Designing a nanobody against a GNAT family N-acetyltransferase

The target is a GNAT family N-acetyltransferase from Actinomycetes: MEPVEINAGTWYLRALRADDRVDDRPALADLGEHRADYVSALAAQWDSDALYSWAVCEPTTGELLAEVTLDPATRTVTTRARPGHEQAGQTGADAVQRFAAAMLG

The starting nanobody, numbered sequentially along its chain, is: QVQLVETGGGLVQAGGSLRLSCATSGFTVSTYIMGWYRQAPGKERELVASISKEGGTFYADSVKGRFTISRDNAKNTISLEMNSLKPDDTAVYYCNILRGRGLRRSNWGQGTQVTVSS

Structure prediction before any mutation:
Amino acid sequence: MEPVEINAGTWYLRALRADDRVDDRPALADLGEHRADYVSALAAQWDSDALYSWAVCEPTTGELLAEVTLDPATRTVTTRARPGHEQAGQTGADAVQRFAAAMLG
Amino acid sequence: QVQLVETGGGLVQAGGSLRLSCATSGFTVSTYIMGWYRQAPGKERELVASISKEGGTFYADSVKGRFTISRDNAKNTISLEMNSLKPDDTAVYYCNILRGRGLRRSNWGQGTQVTVSS
């Protein structure tokens, strides 16, 4: 499906981006993710319903603090948080779990 | 041809209520996951509520307990009941498909403006 933006408390959840306006790759490198095609692969997985993915963003700067993924086949939610942002990651994952319950019913 | 028409917006004082309606044509709402979205000036469009094919509901944390999504299968409409409105709820509100086979979210309506004054 097309990506869906979610609010989770004070945090904003959006698809990962690597374009002229927003580039998540520096923050992804902090998570240990260095593949050049990672963001484009995530976009293709959204379109095919193979995997859904969100950047949990700081609301003022738009910076990626954590990544949340949802496997719609297994309903598995996974998160990776940058050091010190584990709460943002957890809050984002909880919202995605509630979203999955509505979508996958 | 897919069409979505949002109505029911307006100017309301903080603490007030509005009921938005989404008239749809070209598809059957009960066979899709449907959503209400909003977009404030200078911000990204965000999901505020969704309803599954089975009637399960999801709400953004910022509106949970204040907004209620519903679907009328006979009228092919979805609605958003908005209570205890806050200035931060000021936005253009849109309905659309969240997920469904063969349809994409490219057919946005004009939306309906909700303005909440203090």
């Amino acid at each position: 499906m097309e990506p869906v933006e979610i609010n989770a408390g004070t945090w904003y959840l959006r698809a990962l981006r690597a374009d002229d306006r927003v580039d998540d790759r520096p923050a992804l490198a902090d998570l240990g993710e260095h593949r050049a095609d990672y963001v484009s692969a995530l976009a293709a997985q959204w379109d095919s319903d193979a995997l859904y993915s969100w950047a949990v963003c700081e609301p003022t700067t738009g910076e990626l603090l954590a990544e949340v993924t949802l496997d719609p086949a297994t309903r598995t939610v996974t998160t990776r948080a940058r050091p010190g942002h584990e709460q943002a990651g957890q809050t984002g994952a909880d919202a995605v779990q509630r979203f999955a319950a509505a979508m996958l019913g | 041809q897919v069409q979505l028409v949002e109505t029911g917006g307006g100017l309301v004082q903080a603490g007030g209520s509005l009921r938005l309606s989404c008239a749809t044509s070209g598809f059957t709402v009960s066979t899709y996951i449907m959503g209400w979205y909003r977009q404030a000036p200078g911000k990204e469009r965000e999901l505020v509520a969704s309803i599954s094919k089975e009637g399960g509901t999801f709400y953004a944390d910022s509106v949970k307990g204040r907004f209620t999504i519903s679907r009328d299968n006979a009228k092919n409409t979805i609605s958003l009941e908005m209570n205890s409105l806050k200035p931060d709820d000021t936005a253009v509100y849109y309905c659309n498909i969240l997920r469904g086979r063969g349809l994409r979210r490219s057919n946005w309506g004009q939306g309906t403006q909700v303005t909440v004054s203090s």

Every structure and outcome here is a computed prediction, and none comes from an experiment.

Round 1. We begin with I33T+E54T, which underperforms the starting sequence in silico. In the starting model, I33 of CDR1 rests against the target's M103, while E54 of CDR2 grazes the target's last residue, G105. The variant cannot be placed reliably on the target. A smaller, more polar threonine may cover methionine less well, but we cannot separate the two mutations.

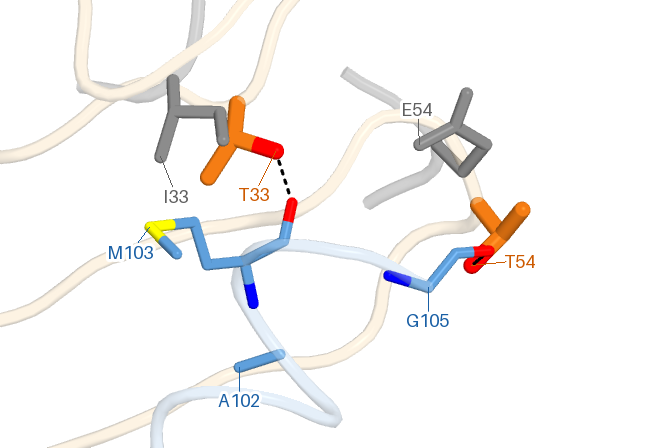
I33T+E54T near target residues A102, M103 and G105, with old side chains in gray, new ones in orange and the target's residues in blue. Here and below, any dashes link polar atoms that lie close in one sampled model; the description keeps to bonds found in a majority of the models.

Round 2. T57S+R105N also underperforms in silico, leaving the binding mode uncertain. T57 in CDR2 only brushes the target's A102. R105 in CDR3 does much more, forming a salt bridge with the target's E2 and hydrogen bonds to the backbone of E2 and P3. Asparagine lacks arginine's reach and charge, making it the likelier cause, though it is not tested alone.

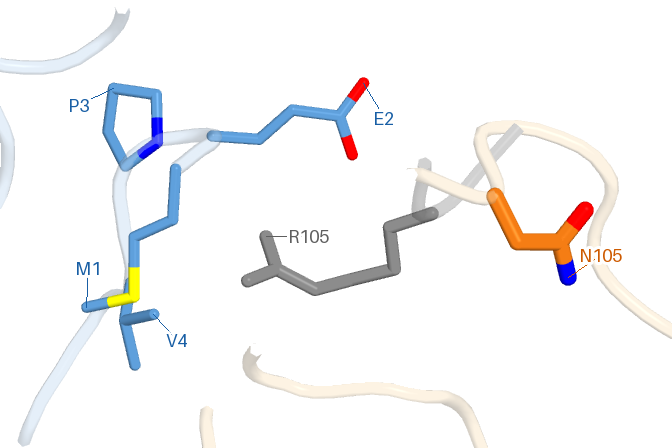
R105N, laid onto the earlier design's pose, beside target residues M1 to V4.

Round 3. With S52R+L98F, the nanobody again underperforms in silico. S52 in CDR2 lies at the edge of the target's A102, and L98 in CDR3 nestles against the target's V4 and F99. Both replacements are bulkier, and no dependable complex emerges. Crowding at either site could be responsible.

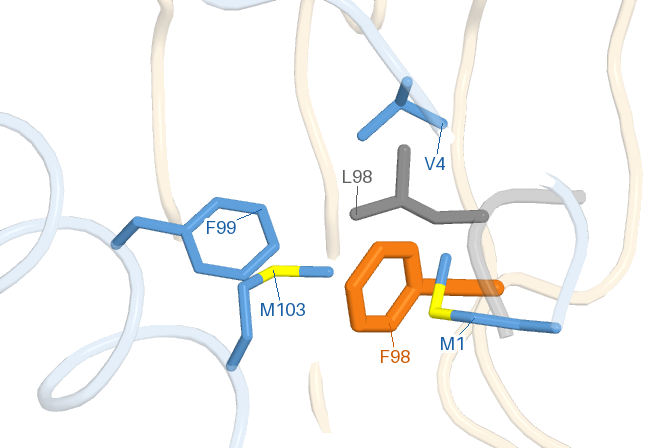
L98F with target residues M1, V4, F99 and M103.

Round 4. Next comes L98V+R99L, and it underperforms the parent sequence in silico. Valine shortens the side chain that meets the target's V4 and F99, while leucine replaces a long, charged arginine lying against the target's M1. Hydrophobic character alone does not seem sufficient here, but without a trustworthy pose we cannot say which contact suffers.

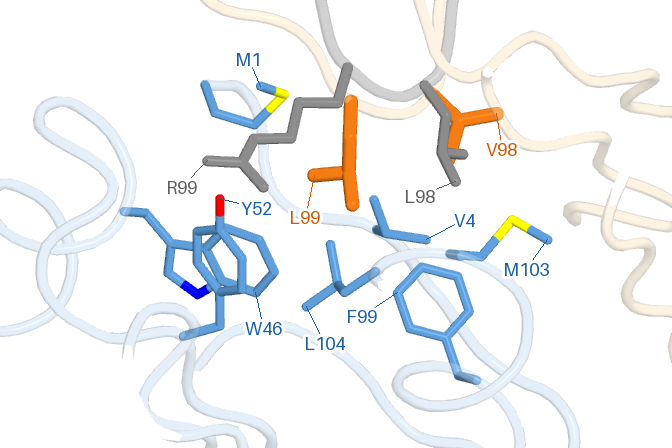
L98V+R99L among target residues including M1, V4, Y52 and F99.

Round 5. E54L, on its own, underperforms in silico. The glutamate makes only glancing contact with the target's G105, yet with leucine the model finds no convincing placement. That faint contact does not explain the result, although an exposed loop position may simply be a poor home for a hydrophobic side chain.

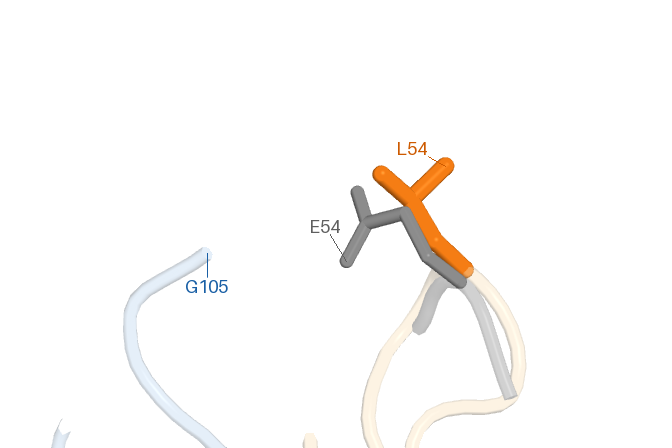
E54L beside the target's G105.

Round 6. The pair E54D+R105G underperforms in silico, so the starting sequence remains the parent. Aspartate keeps the negative charge near the target's G105 on a shorter arm. Glycine removes the side chain that engages the target's E2 and P3, and probably loosens CDR3. The pose becomes uncertain, and either mutation could contribute.

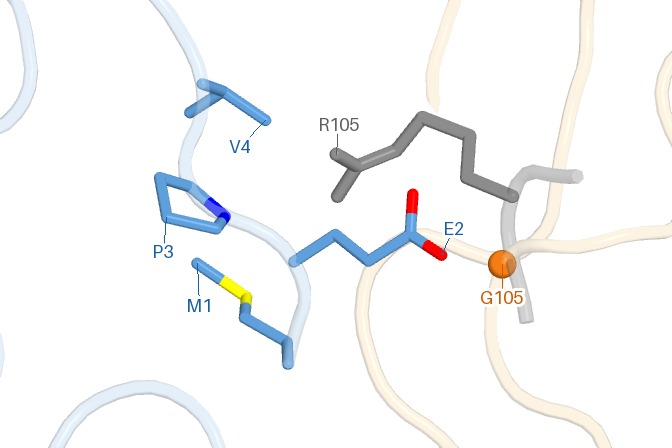
R105G next to target residues M1 to V4.

Round 7. E54K+T57I outperforms the starting sequence in silico and becomes the parent sequence. K54 settles against the target's G105, which glutamate only skimmed. I57 stays peripheral, lightly touching the target's M103 as well as A102. Since G105 ends the modelled chain, a positive charge may suit its terminal carboxylate. That would fit the earlier threonine, leucine and aspartate variants, but lysine's share of the gain is not isolated.

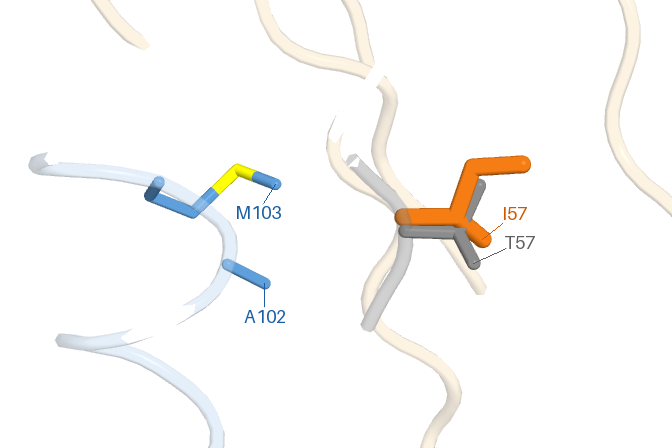
T57I alongside target residues A102 and M103.

Round 8. On this new background, I51M+L98F underperforms by a wide margin in silico. I51 in CDR2 has only marginal contact with the target's M103, whereas L98 fits against the target's M1, V4 and F99. The variant has no well-defined pose. A rigid ring may be awkward at position 98, though both tests of phenylalanine include a second mutation.

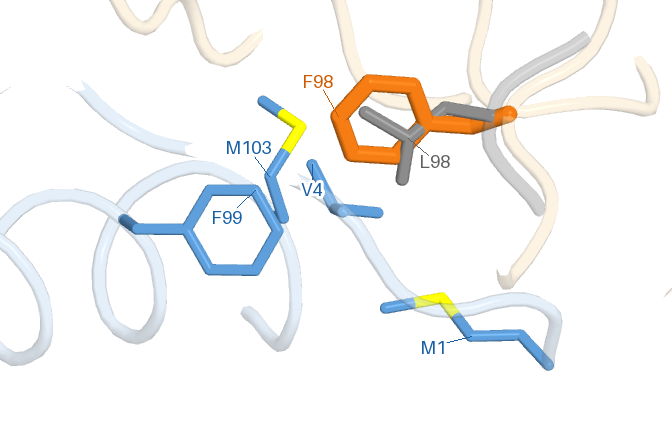
L98F, superimposed on the earlier design's pose, with target residues M1, V4, F99 and M103.

Round 9. I33F+R105N heavily underperforms the parent sequence in silico. Phenylalanine introduces a large ring where isoleucine meets the target's M103, and asparagine replaces the arginine that hydrogen-bonds to the backbone of the target's E2 and P3. Again, no reliable complex is predicted. Every variant lacking R105 has lost ground, which suggests that it matters, but none changes it alone.

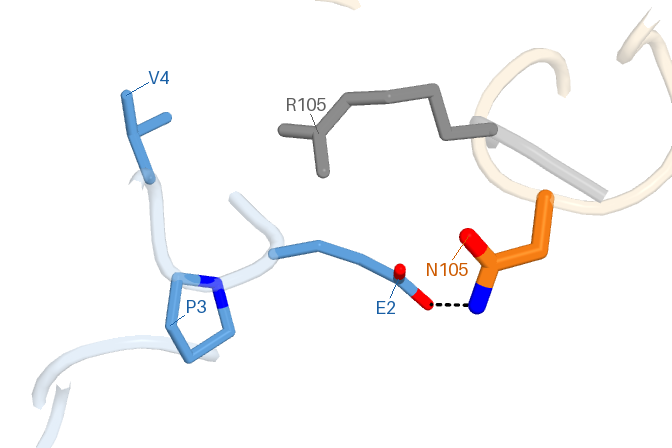
R105N near target residues E2, P3 and V4.

Round 10. Now we try I33T+G56N, which outperforms the parent sequence in silico, and both mutations are kept. In CDR2, N56 leans on the target's A102, which glycine scarcely reached. T33 gives up contact with the target's M103, as do the nanobody's S50 and S52. The framework also adjusts: E46 loses its hydrogen bond to the target's N7, but E44 meets the target's E5 and L47 pairs with it backbone to backbone. F58 in CDR2 gains contact with the target's I6. These gains may outweigh the losses, and evidently threonine at 33 is tolerable in this setting.

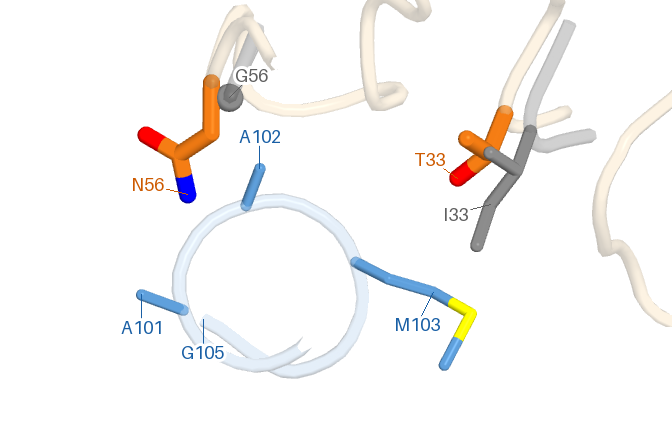
I33T+G56N with target residues A101, A102, M103 and G105.

Round 11. T33L+L98M outperforms in silico and gives us the next parent sequence. Leucine restores the contact with the target's M103 that threonine lacked. Methionine keeps the contacts with the target's V4 and F99, perhaps fitting well because it is long and flexible. N56 adds a hydrogen bond to the backbone of the target's G105. The pair comes out ahead even though CDR3 loses R99's contact with the target's M103, R104's salt bridge to the target's D47 and R105's hydrogen bond to the backbone of the target's E2.

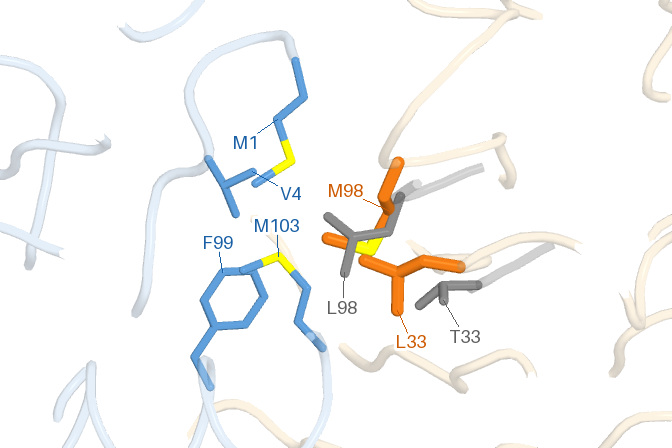
T33L+L98M against target residues M1, V4, F99 and M103.

Round 12. The single mutation L33K sharply underperforms in silico. Leucine offers the target's M103 a nonpolar partner, and with lysine the model no longer settles on a pose. Since neutral threonine was tolerated without that contact, the likely problem is placing a charge against a hydrophobic surface. We keep L33.

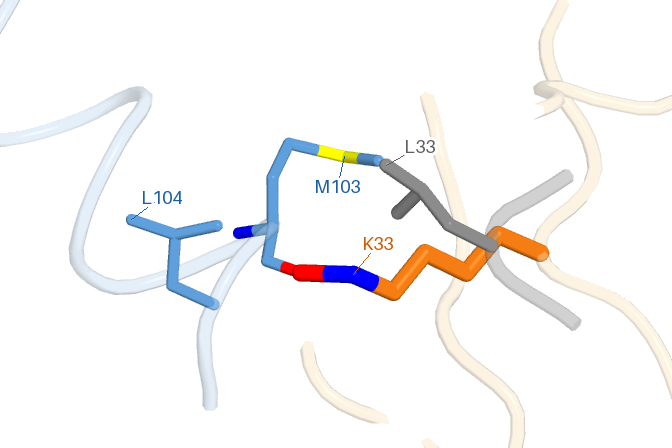
L33K facing target residues M103 and L104.

Round 13. In CDR3, G100S+G102E outperforms the parent sequence in silico and is carried forward. Neither position touches the target consistently, before or after. However, R101, which sits between them, now lies against the target's D49 and forms a salt bridge with it, while framework Y37 meets the target's V4. Replacing the glycines may restrict the loop to a useful shape, an indirect effect we can only infer.

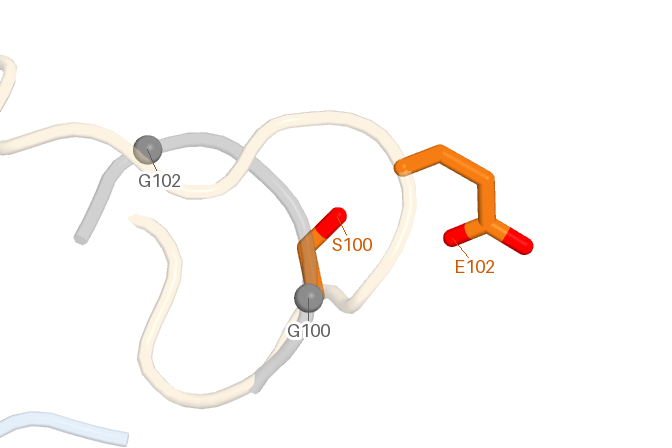
G100S+G102E, with no target residue close enough to be drawn.

Round 14. R101Y underperforms in silico, and by a large amount. Tyrosine still contacts the target's D49, but arginine's salt bridge to it and hydrogen bond to the backbone of the target's S48 are gone. The nanobody's R99 also loses its hydrogen bond to the target's Y52, and a new contact between L47 and the target's V4 does not compensate. This acidic patch appears to prefer a positively charged hydrogen-bond donor.

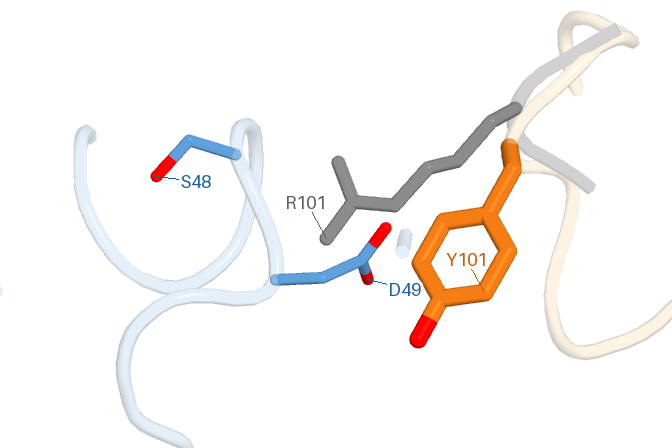
R101Y beside target residues S48 and D49.

Round 15. With S50M alone, the design outperforms the parent sequence in silico and replaces it. Serine at this CDR2 position hardly reaches the target's F99, whereas methionine lies across F99, A102 and M103, plausibly filling space along the nonpolar face of that helix. In CDR3, R104 gains contact with the target's D47, while R101 loses its contact and salt bridge with the target's D49. That salt bridge is therefore dispensable here, and may not be the whole explanation for round 14.

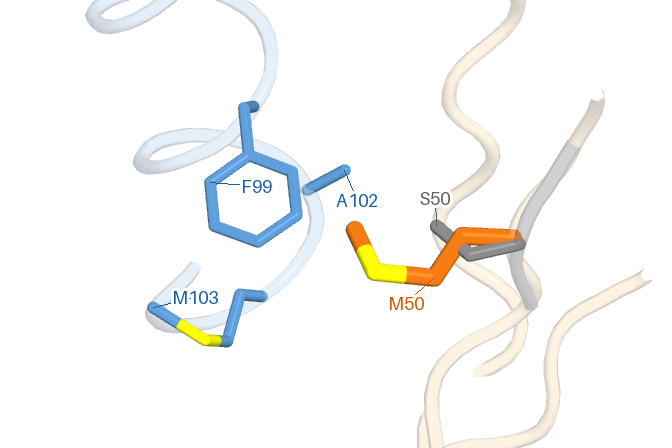
S50M against target residues F99, A102 and M103.

Round 16. F58Y+Y59R, in CDR2, markedly underperforms in silico and is dropped. F58 fits among the target's I6, R98 and F99, but tyrosine retains only F99. R59 loses the backbone hydrogen bond that Y59 makes to the target's R98. Framework residues L47 and D61 also lose their backbone pairing with the target's E5 and N7, despite new bonds from E44 to the target's R17 and from N56 to the backbone of its G105. The added hydroxyl may fit poorly, or the new arginine may be repelled by the target's R98.

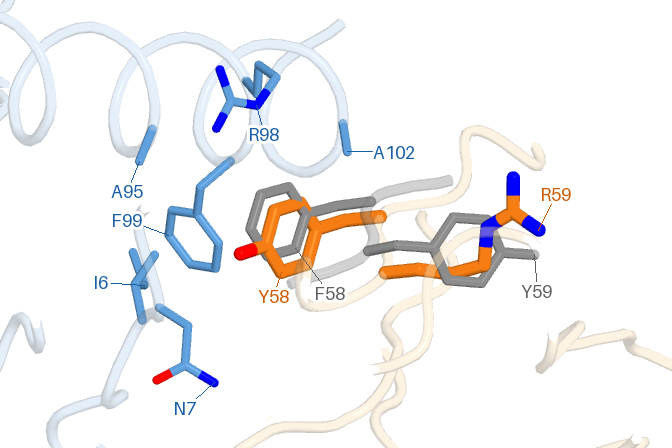
F58Y+Y59R among target residues including I6, N7, R98 and F99.

The best design is the one from round 15, carrying I33L+S50M+E54K+G56N+T57I+L98M+G100S+G102E. It far outperforms the starting nanobody in silico, and its interface is predicted with confidence.

Its sequence is: QVQLVETGGGLVQAGGSLRLSCATSGFTVSTYLMGWYRQAPGKERELVAMISKKGNIFYADSVKGRFTISRDNAKNTISLEMNSLKPDDTAVYYCNIMRSRELRRSNWGQGTQVTVSS

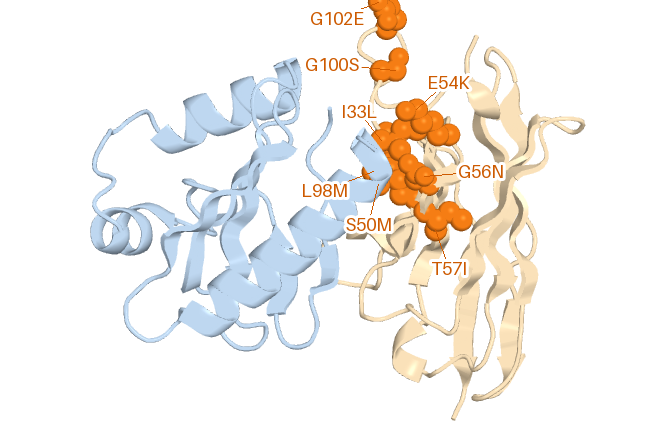
The whole final complex, with the target in pale blue, the nanobody in pale orange and side chains that differ from the start as orange spheres.

So what does this target want? The predictions favor nonpolar cover for its C-terminal helix around F99, A102 and M103. The nanobody supplies this through L33, M50, F58 and M98, with M50 the one improvement isolated by a single mutation. At the helix's end, the models favor polar side chains, with N56 against the target's A102 and K54 hydrogen-bonded to its G105, though each arrived with a partner mutation.

The predictions also favor keeping the framework aligned with the target's N-terminal segment. L47 and D61 pair with the backbone of the target's E5 and N7, while Y37 and W108 meet its V4 and E2. The target's R98 takes a salt bridge from D61 and a hydrogen bond from the backbone of Y59. In CDR3, arginines suit the target's polar and acidic residues, with R99 bonding to its Y52 and R104 to its D47. R101 and R105 seem worth retaining too, although neither has a steady contact in the final model.

The clearest things to avoid, according to these predictions, are lysine at nanobody position 33, leucine at 54 and tyrosine at 101. On the weaker evidence of paired mutations, the models also disfavor phenylalanine at 33 or 98, valine at 98, shortening R105 and altering F58 and Y59 together.